The binder, a nanobody, covers a surface of loops, strands and a short stretch of helix on a DUF192 domain-containing protein from Pseudomonadota. Aromatic and sulfur-containing side chains lie among charged ones there, met mainly by the binder's CDR3 and CDR2 loops.

Target: MYRVDAEVAETSGRRAQGLMGRERLLPHEGMVFVFPEQRAHCMWMRNTPLPLSVAFIDEAGRIINIEQMQPHTEDNHCAARPARYALEMNLGWFAQKGLGPGATVRGLKALPPPQ

Starting binder: QVQLVESGGGLVQAGGSLRLSCAVSGRTLSSYDTGWFRQAPGKEREFVATISSRRDYTLYADSVKGRFTISRDTAKNMVFLQMNSLKIEDTALYYCAVRKPDEDSRHYSLDDLSYWGQGTQVTVSS

This is the structural model for those sequences.
């Protein structure tokens, strides 16, 4: 079990901003996106200087797929199936912890509801 | 306003190929993300492929990877879907759709597109 200190992006403004302009995350810090609908959500790295990994997560809290994203790139990284959440961490964090599709993320239901 | 017209559908045997075309009018394609989606009878519309407005980054559904190729010709304002090694389960009404990326947002939903075509039928027989 690994713990993360995640900022929560539960509003449309916070989800849109994400980690744009952020230049540093500590190794256990990240951002969790809480989406109002379970859909095939996509991310890109416009205006985002941090190298990130994103895990797309279904409503049951299971990781669907993980994407590695390079700073300032504009390619789309999408959930392979409908996702309720996305968790962004420093690039490579999930791989270093041996986490992949099917791994369970706890505590998501306690997050603020999406707006 | 943007109009999308798909063509190139038809009946094809399993293992065969088809090329779908989508003609875009009303706006230039160069600033839009474009995608192909499909809907089989009694099923929800599902994602097939997208190509981004910039650098032509592509994304494919797992079910079509290695068999389908999305491309575009921005000078002709057209998007294409080359479908090879067709299977019976590829039978569906195929739609093209576009959205203008929101450059102030980190995210969007893959199937939340602004303009949709009427679709072109692809039927794969054994």
């Amino acid at each position: 079990m690994y713990r993360v200190d995640a900022e929560v992006a539960e509003t449309s403004g916070r989800r849109a901003q994400g980690l744009m302009g952020r230049e540093r995350l500590l190794p256990h810090e990240g951002m969790v996106f809480v989406f109002p609908e379970q859909r095939a959500h996509c991310m890109w790295m416009r205006n985002t200087p941090l190298p990130l990994s994103v895990a797309f997560i279904d409503e049951a809290g299971r990781i669907i797929n993980i994407e590695q994203m390079q700073p300032h790139t504009e390619d789309n990284h999408c959930a392979a199936r409908p996702a309720r959440y996305a968790l962004e961490m420093n690039l490579g964090w999930f791989a270093q912890k041996g986490l992949g599709p099917g791994a369970t993320v706890r505590g998501l239901k306690a997050l603020p509801p999406p707006q | 306003q943007v109009q999308l017209v798909e063509s190139g559908g038809g009946l094809v045997q399993a293992g065969g190929s088809l090329r779908l075309s989508c003609a875009v009018s009303g706006r230039t394609l160069s600033s839009y993300d474009t995608g192909w989606f499909r809907q089989a009878p009694g099923k929800e519309r599902e994602f097939v492929a997208t190509i981004s407005s910039r650098r032509d980054y592509t994304l494919y559904a797992d079910s079509v990877k290695g068999r389908f190729t999305i491309s575009r010709d921005t000078a002709k304002n057209m998007v294409f879907l080359q479908m090879n090694s067709l299977k019976i389960e590829d039978t569906a009404l195929y739609y093209c759709a576009v959205r203008k990326p929101d450059e102030d947002s980190r995210h969007y939903s893959l199937d939340d597109l602004s303009y949709w075509g009427q679709g072109t039928q692809v039927t794969v027989s054994s």

All structures and binding effects described here come from computation rather than measurement. Numbering is sequential along each chain, not an antibody scheme. Each design mutates the best binder so far, the incumbent, and its mutations carry forward only if it takes that place.

## Design 1

Q: What do S52E in CDR2 and S105E and R106Y in CDR3 do?

A: They are predicted to diminish binding. Binder Arg106 originally forms a salt bridge with target Glu88, which tyrosine cannot replace. The variant cannot be placed reliably, so that explanation is tentative, and either new glutamate could contribute.

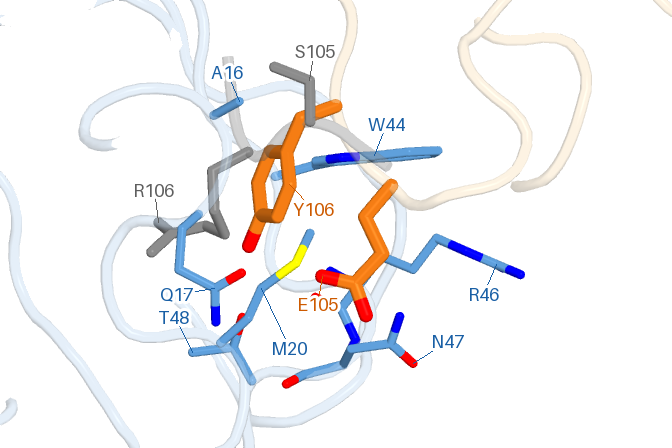
R106Y and S105E are overlaid on the earlier pose near target Ala16, Met20 and Trp44, with old side chains gray, new ones orange and target residues blue. Each close-up shows one of several predicted models, with close polar atoms joined by dashes; the text goes by what most predictions agree on, which may be fewer bonds.

## Design 2

Q: How does H107Y in CDR3 fare?

A: Predicted affinity is higher, making this the incumbent. Tyrosine keeps histidine's packing against target Arg15, Phe35 and Met43, reaches Ala16 and hydrogen-bonds to Arg15. A larger ring with a polar tip seems to suit this partly hydrophobic, partly charged patch.

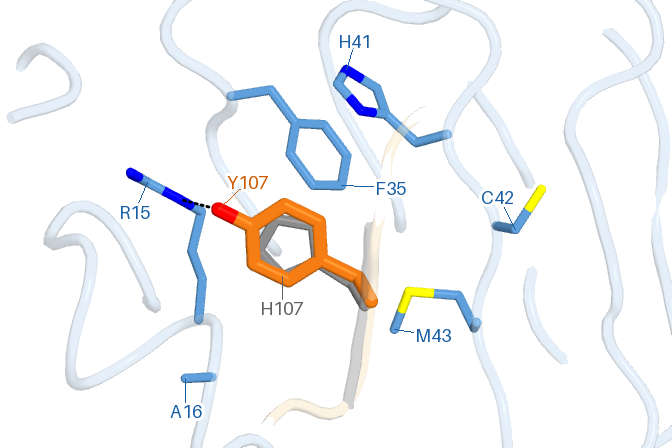
H107Y is shown with target Arg15, Ala16, Phe35 and Met43.

## Design 3

Q: What follows from P101L in CDR3?

A: The calculation disfavors it. Neither residue touches the target consistently, so direct contacts offer no explanation. Proline's rigid ring may help shape the loop.

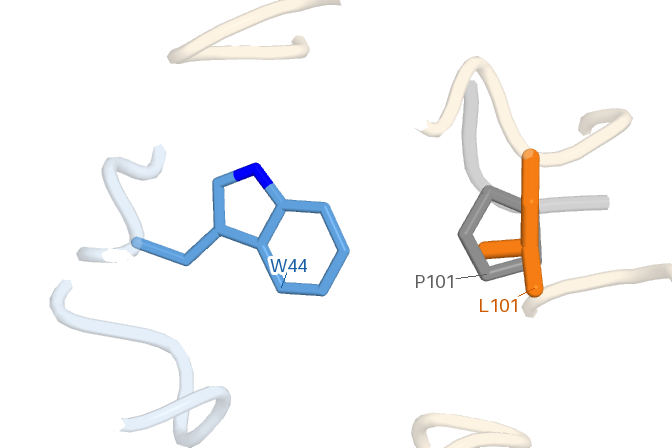
P101L is shown beside target Trp44.

## Design 4

Q: How do E103P, Y108F and L110R act together in CDR3?

A: They are predicted to boost binding and carry forward. Binder Pro103 rests against target Arg46 without glutamate's salt bridge, while Phe108 keeps tyrosine's contacts with target Cys42 and Asn76. Binder Arg110 retains target Ala40 and Cys42 but loses Cys78. Elsewhere, binder Pro101 gains packing against target Trp44, and binder Asp111 loses its salt bridge to target Arg39. A stiffer loop might outweigh the losses, though no mutation can be credited alone.

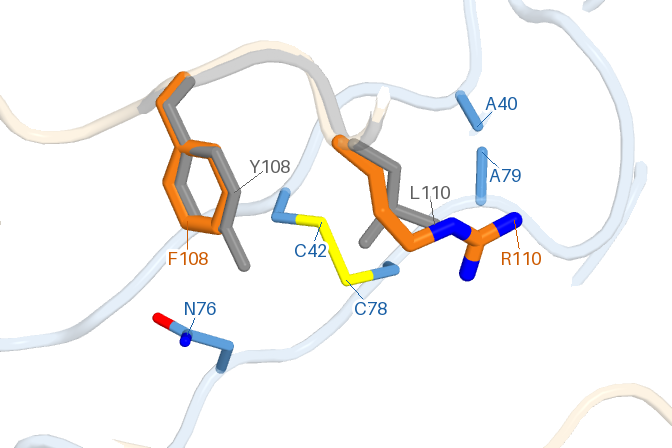
Y108F and L110R appear with target Ala40, Cys42, Asn76 and Cys78.

## Design 5

Q: What about D33Q in CDR1 with F108Y?

A: Predicted binding is greatly reduced. Binder residue 33 still grazes target Asn76, and residue 108 keeps its contacts, although binder Arg54 loses packing against target Glu74. These small shifts scarcely explain the drop.

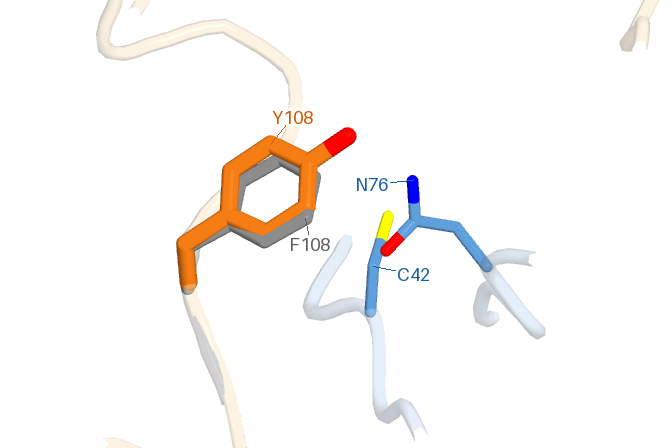
F108Y appears with target Cys42 and Asn76.

## Design 6

Q: What happens with Y57S in CDR2 plus P101L and S109N in CDR3?

A: Predicted affinity is lower. Binder Ser57 touches target Asp75 but lacks tyrosine's reach to Glu74, while binder Leu101 still meets target Trp44. At binder position 109, a hydrogen bond switches from target His41 to Arg39. Losing the aromatic ring or the proline may be the cost.

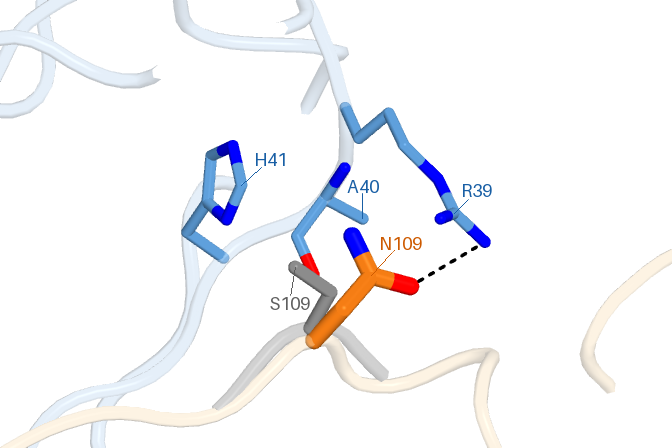
S109N is drawn with target Arg39, Ala40 and His41.

## Design 7

Q: And P101L with only S109N?

A: The pair is predicted to be deleterious. Here binder Leu101 loses proline's contact with target Trp44, and binder Asn109 lies against target Arg39 without serine's hydrogen bond to His41. Since P101L is disfavored alone, it is the likelier cause.

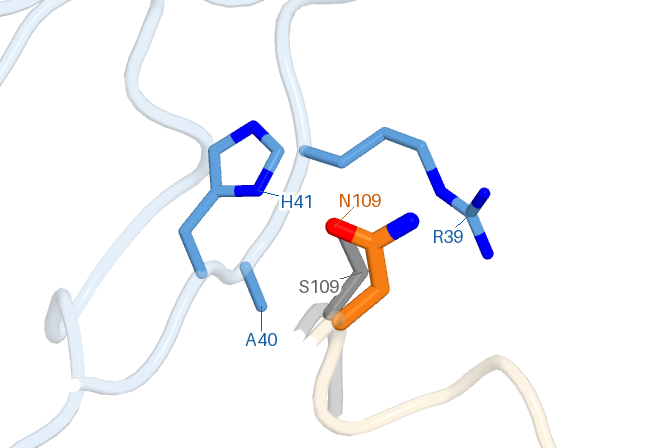
S109N is seen alongside target Arg39, Ala40 and His41.

## Design 8

Q: What does L59Y in CDR2 do?

A: It is predicted to diminish binding. Leucine sits against target Cys78, whereas tyrosine finds no lasting contact. The bigger, flatter side chain probably fits this spot poorly.

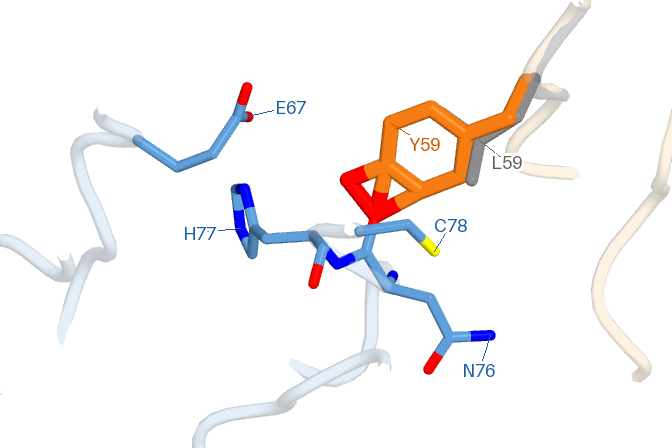
L59Y is shown with target Glu67, Asn76, His77 and Cys78.

## Design 9

Q: How does P101L fare with D104N in CDR3?

A: Predicted affinity is much lower. Binder residue 101 still meets target Trp44, and binder residue 104 still brushes target Ala16 and Met20. The backbone of binder Pro103 even gains a hydrogen bond to target Arg46, so the contacts leave the loss unexplained.

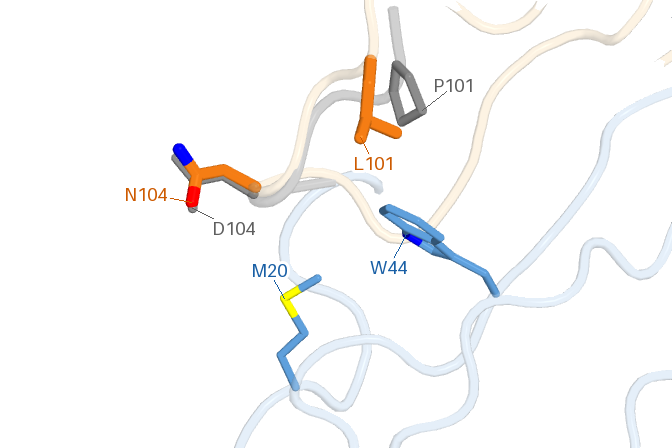
D104N and P101L appear with target Met20 and Trp44.

## Design 10

Q: What comes of P103Y, Y107I and F108I?

A: The calculation strongly disfavors them and yields no dependable binding geometry. The incumbent's Tyr107 and Phe108 cover a patch including target Phe35, Cys42 and Met43. Isoleucines may fill it poorly and cannot supply tyrosine's hydrogen bond to target Arg15. Replacing binder Pro103 could also loosen the loop.

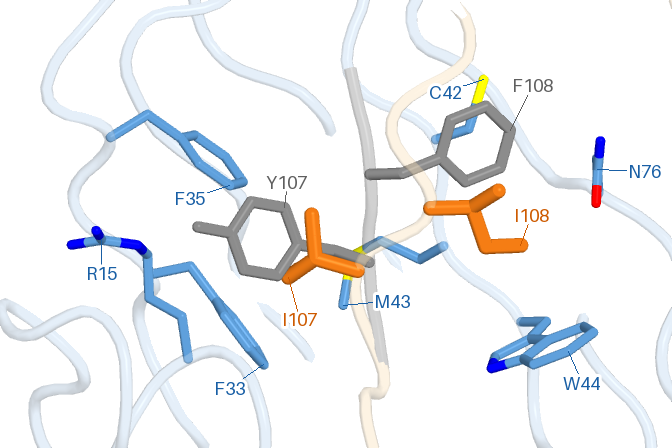
Y107I and F108I are drawn with target Arg15, Phe35, Cys42 and Met43.

## Design 11

Q: What is the effect of Y57H, R106F and Y107I?

A: Predicted binding is sharply reduced, and the variant's placement is uncertain. The new CDR3 side chains cannot reproduce the salt bridge to target Glu88 or the hydrogen bond to Arg15, suggesting that hydrophobic bulk alone is insufficient. Y57H may contribute too.

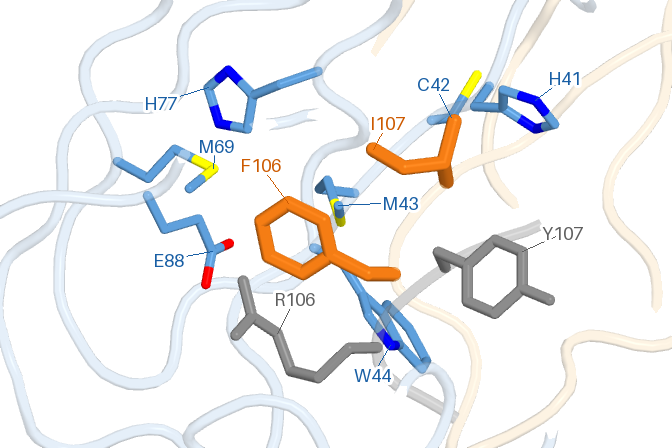
R106F and Y107I are overlaid on the earlier pose near target Met43, Trp44 and Glu88.

## Design 12

Q: How do S109N and R110W perform?

A: Predicted binding is improved, giving a new incumbent. Binder Asn109 hydrogen-bonds to target Arg39 instead of His41, and binder Arg106 gains packing against target Met43. Binder Trp110 gives up arginine's contacts with target Ala40 and only skims Cys42, so tryptophan packing is an unlikely explanation. Removing positive charge near target Arg39 might help.

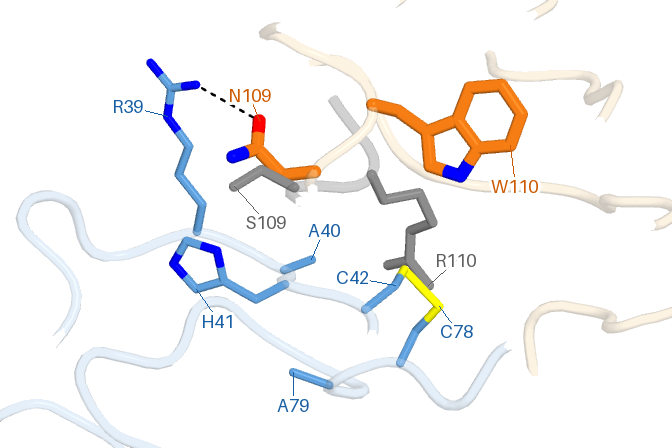
S109N and R110W appear with target Arg39, Ala40, His41 and Cys42.

## Design 13

Q: What does S105I do?

A: It is predicted to be highly deleterious. Isoleucine keeps serine's contacts with target Ala16 and Trp44. However, binder Tyr107 leaves target Arg15 and picks up Phe33 and Ala86, while binder Arg106 loses target Met43. The branched side chain apparently displaces its neighbors.

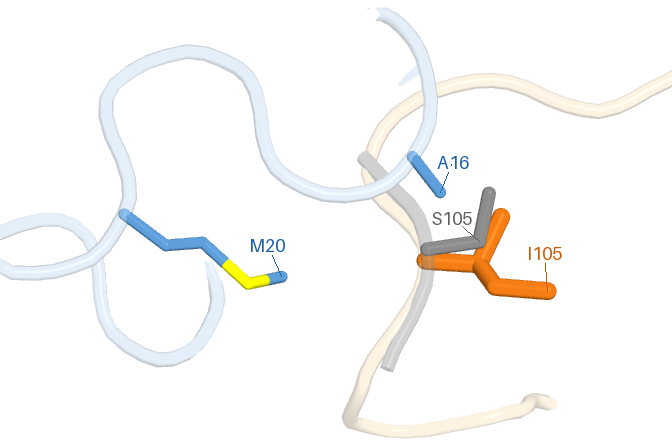
S105I is shown with target Ala16 and Met20.

## Design 14

Q: What about R106P with N109D?

A: Predicted affinity is far lower, and no trustworthy pose emerges. Proline lacks both the charge that pairs binder Arg106 with target Glu88 and a backbone NH, which may matter where the loop hydrogen-bonds to target Ala16 and Trp44. The effect of aspartate near target Arg39 cannot be separated out.

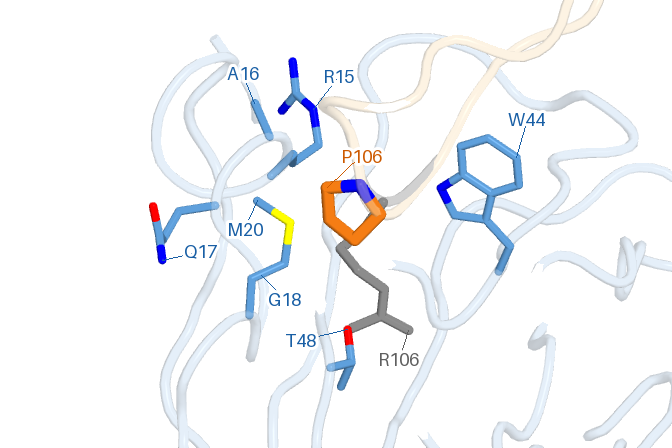
R106P is drawn with target Ala16, Met20 and Trp44.

## Design 15

Q: What results from R55S in CDR2 with D104N?

A: The pair is predicted to be beneficial and carries forward. Binder Ser55 hydrogen-bonds to target Asp75, where arginine has no stable contact. Binder Ser52 gains a hydrogen bond to the backbone of target Asn76, and binder Tyr57 trades target Glu74 for Asn76 and His77. Binder residue 104 remains peripheral, so closer seating of CDR2 is a plausible, unproven cause.

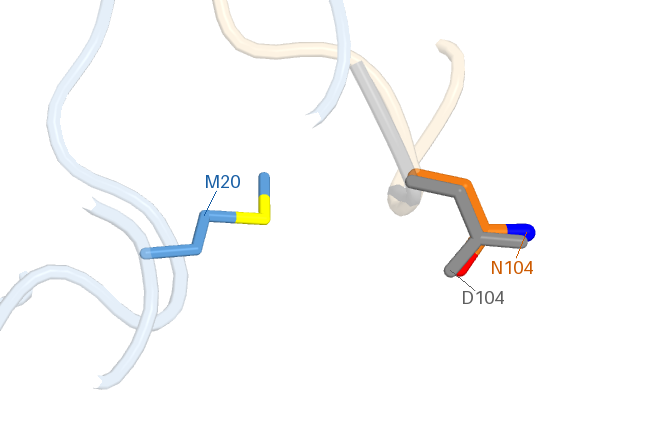
D104N is shown beside target Met20.

## Design 16

Q: How do W110R and L113M in CDR3 fare?

A: They are predicted to diminish binding greatly. Binder residue 110 goes from skimming target Cys42 to resting against Ala40, while binder residue 113 still makes no persistent contact. Binder Ser52 loses its hydrogen bond to the backbone of target Asn76, and binder Arg106 its packing against target Ala16, suggesting a wider shift.

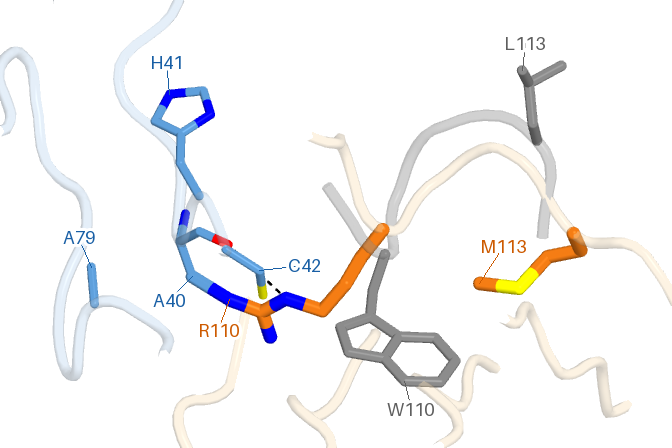
W110R and L113M appear with target Ala40, His41 and Cys42.

## What the predictions favor

Design 15 is the best overall, with predicted binding far better than the start. It carries R55S, E103P, D104N, H107Y, Y108F, S109N and L110W.

Final binder: QVQLVESGGGLVQAGGSLRLSCAVSGRTLSSYDTGWFRQAPGKEREFVATISSRSDYTLYADSVKGRFTISRDTAKNMVFLQMNSLKIEDTALYYCAVRKPDPNSRYFNWDDLSYWGQGTQVTVSS

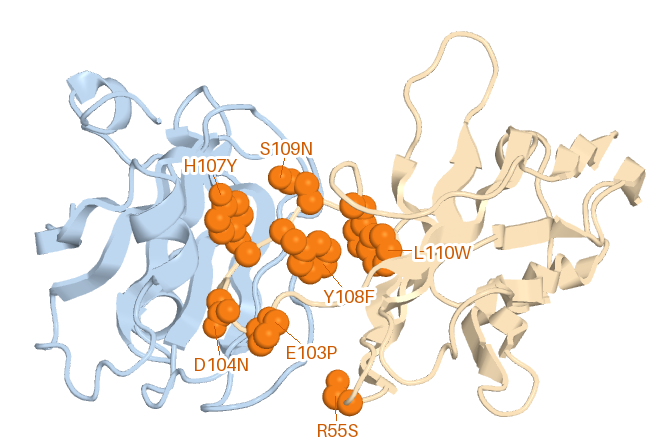
The final complex shows the target in pale blue and the binder in pale orange, with side chains that differ from the start as orange spheres.

The predictions favor a CDR3 whose backbone hydrogen-bonds to target Ala16, Cys42 and Trp44. Its core is a small Ser105, an Arg106 that reaches target Glu88, a Tyr107 spanning target Arg15 and Phe35, and a Phe108 against target Cys42 and Asn76. Binder Pro101 is preferred to leucine, while Pro103, Phe108, Asn109 and Trp110 are supported only in combinations.

In CDR2, the modelled interface uses small polar Ser52 and Ser55 and aromatic Tyr57 along the target's Asp75–His77 loop. Binder Arg54 pairs with target Glu74, and binder Leu59 covers target Cys78.

The calculations argue against leucine at binder position 101, isoleucine at 105 and tyrosine at 59. Every combination that removes binder Arg106 or the aromatic ring at 107 is also disfavored.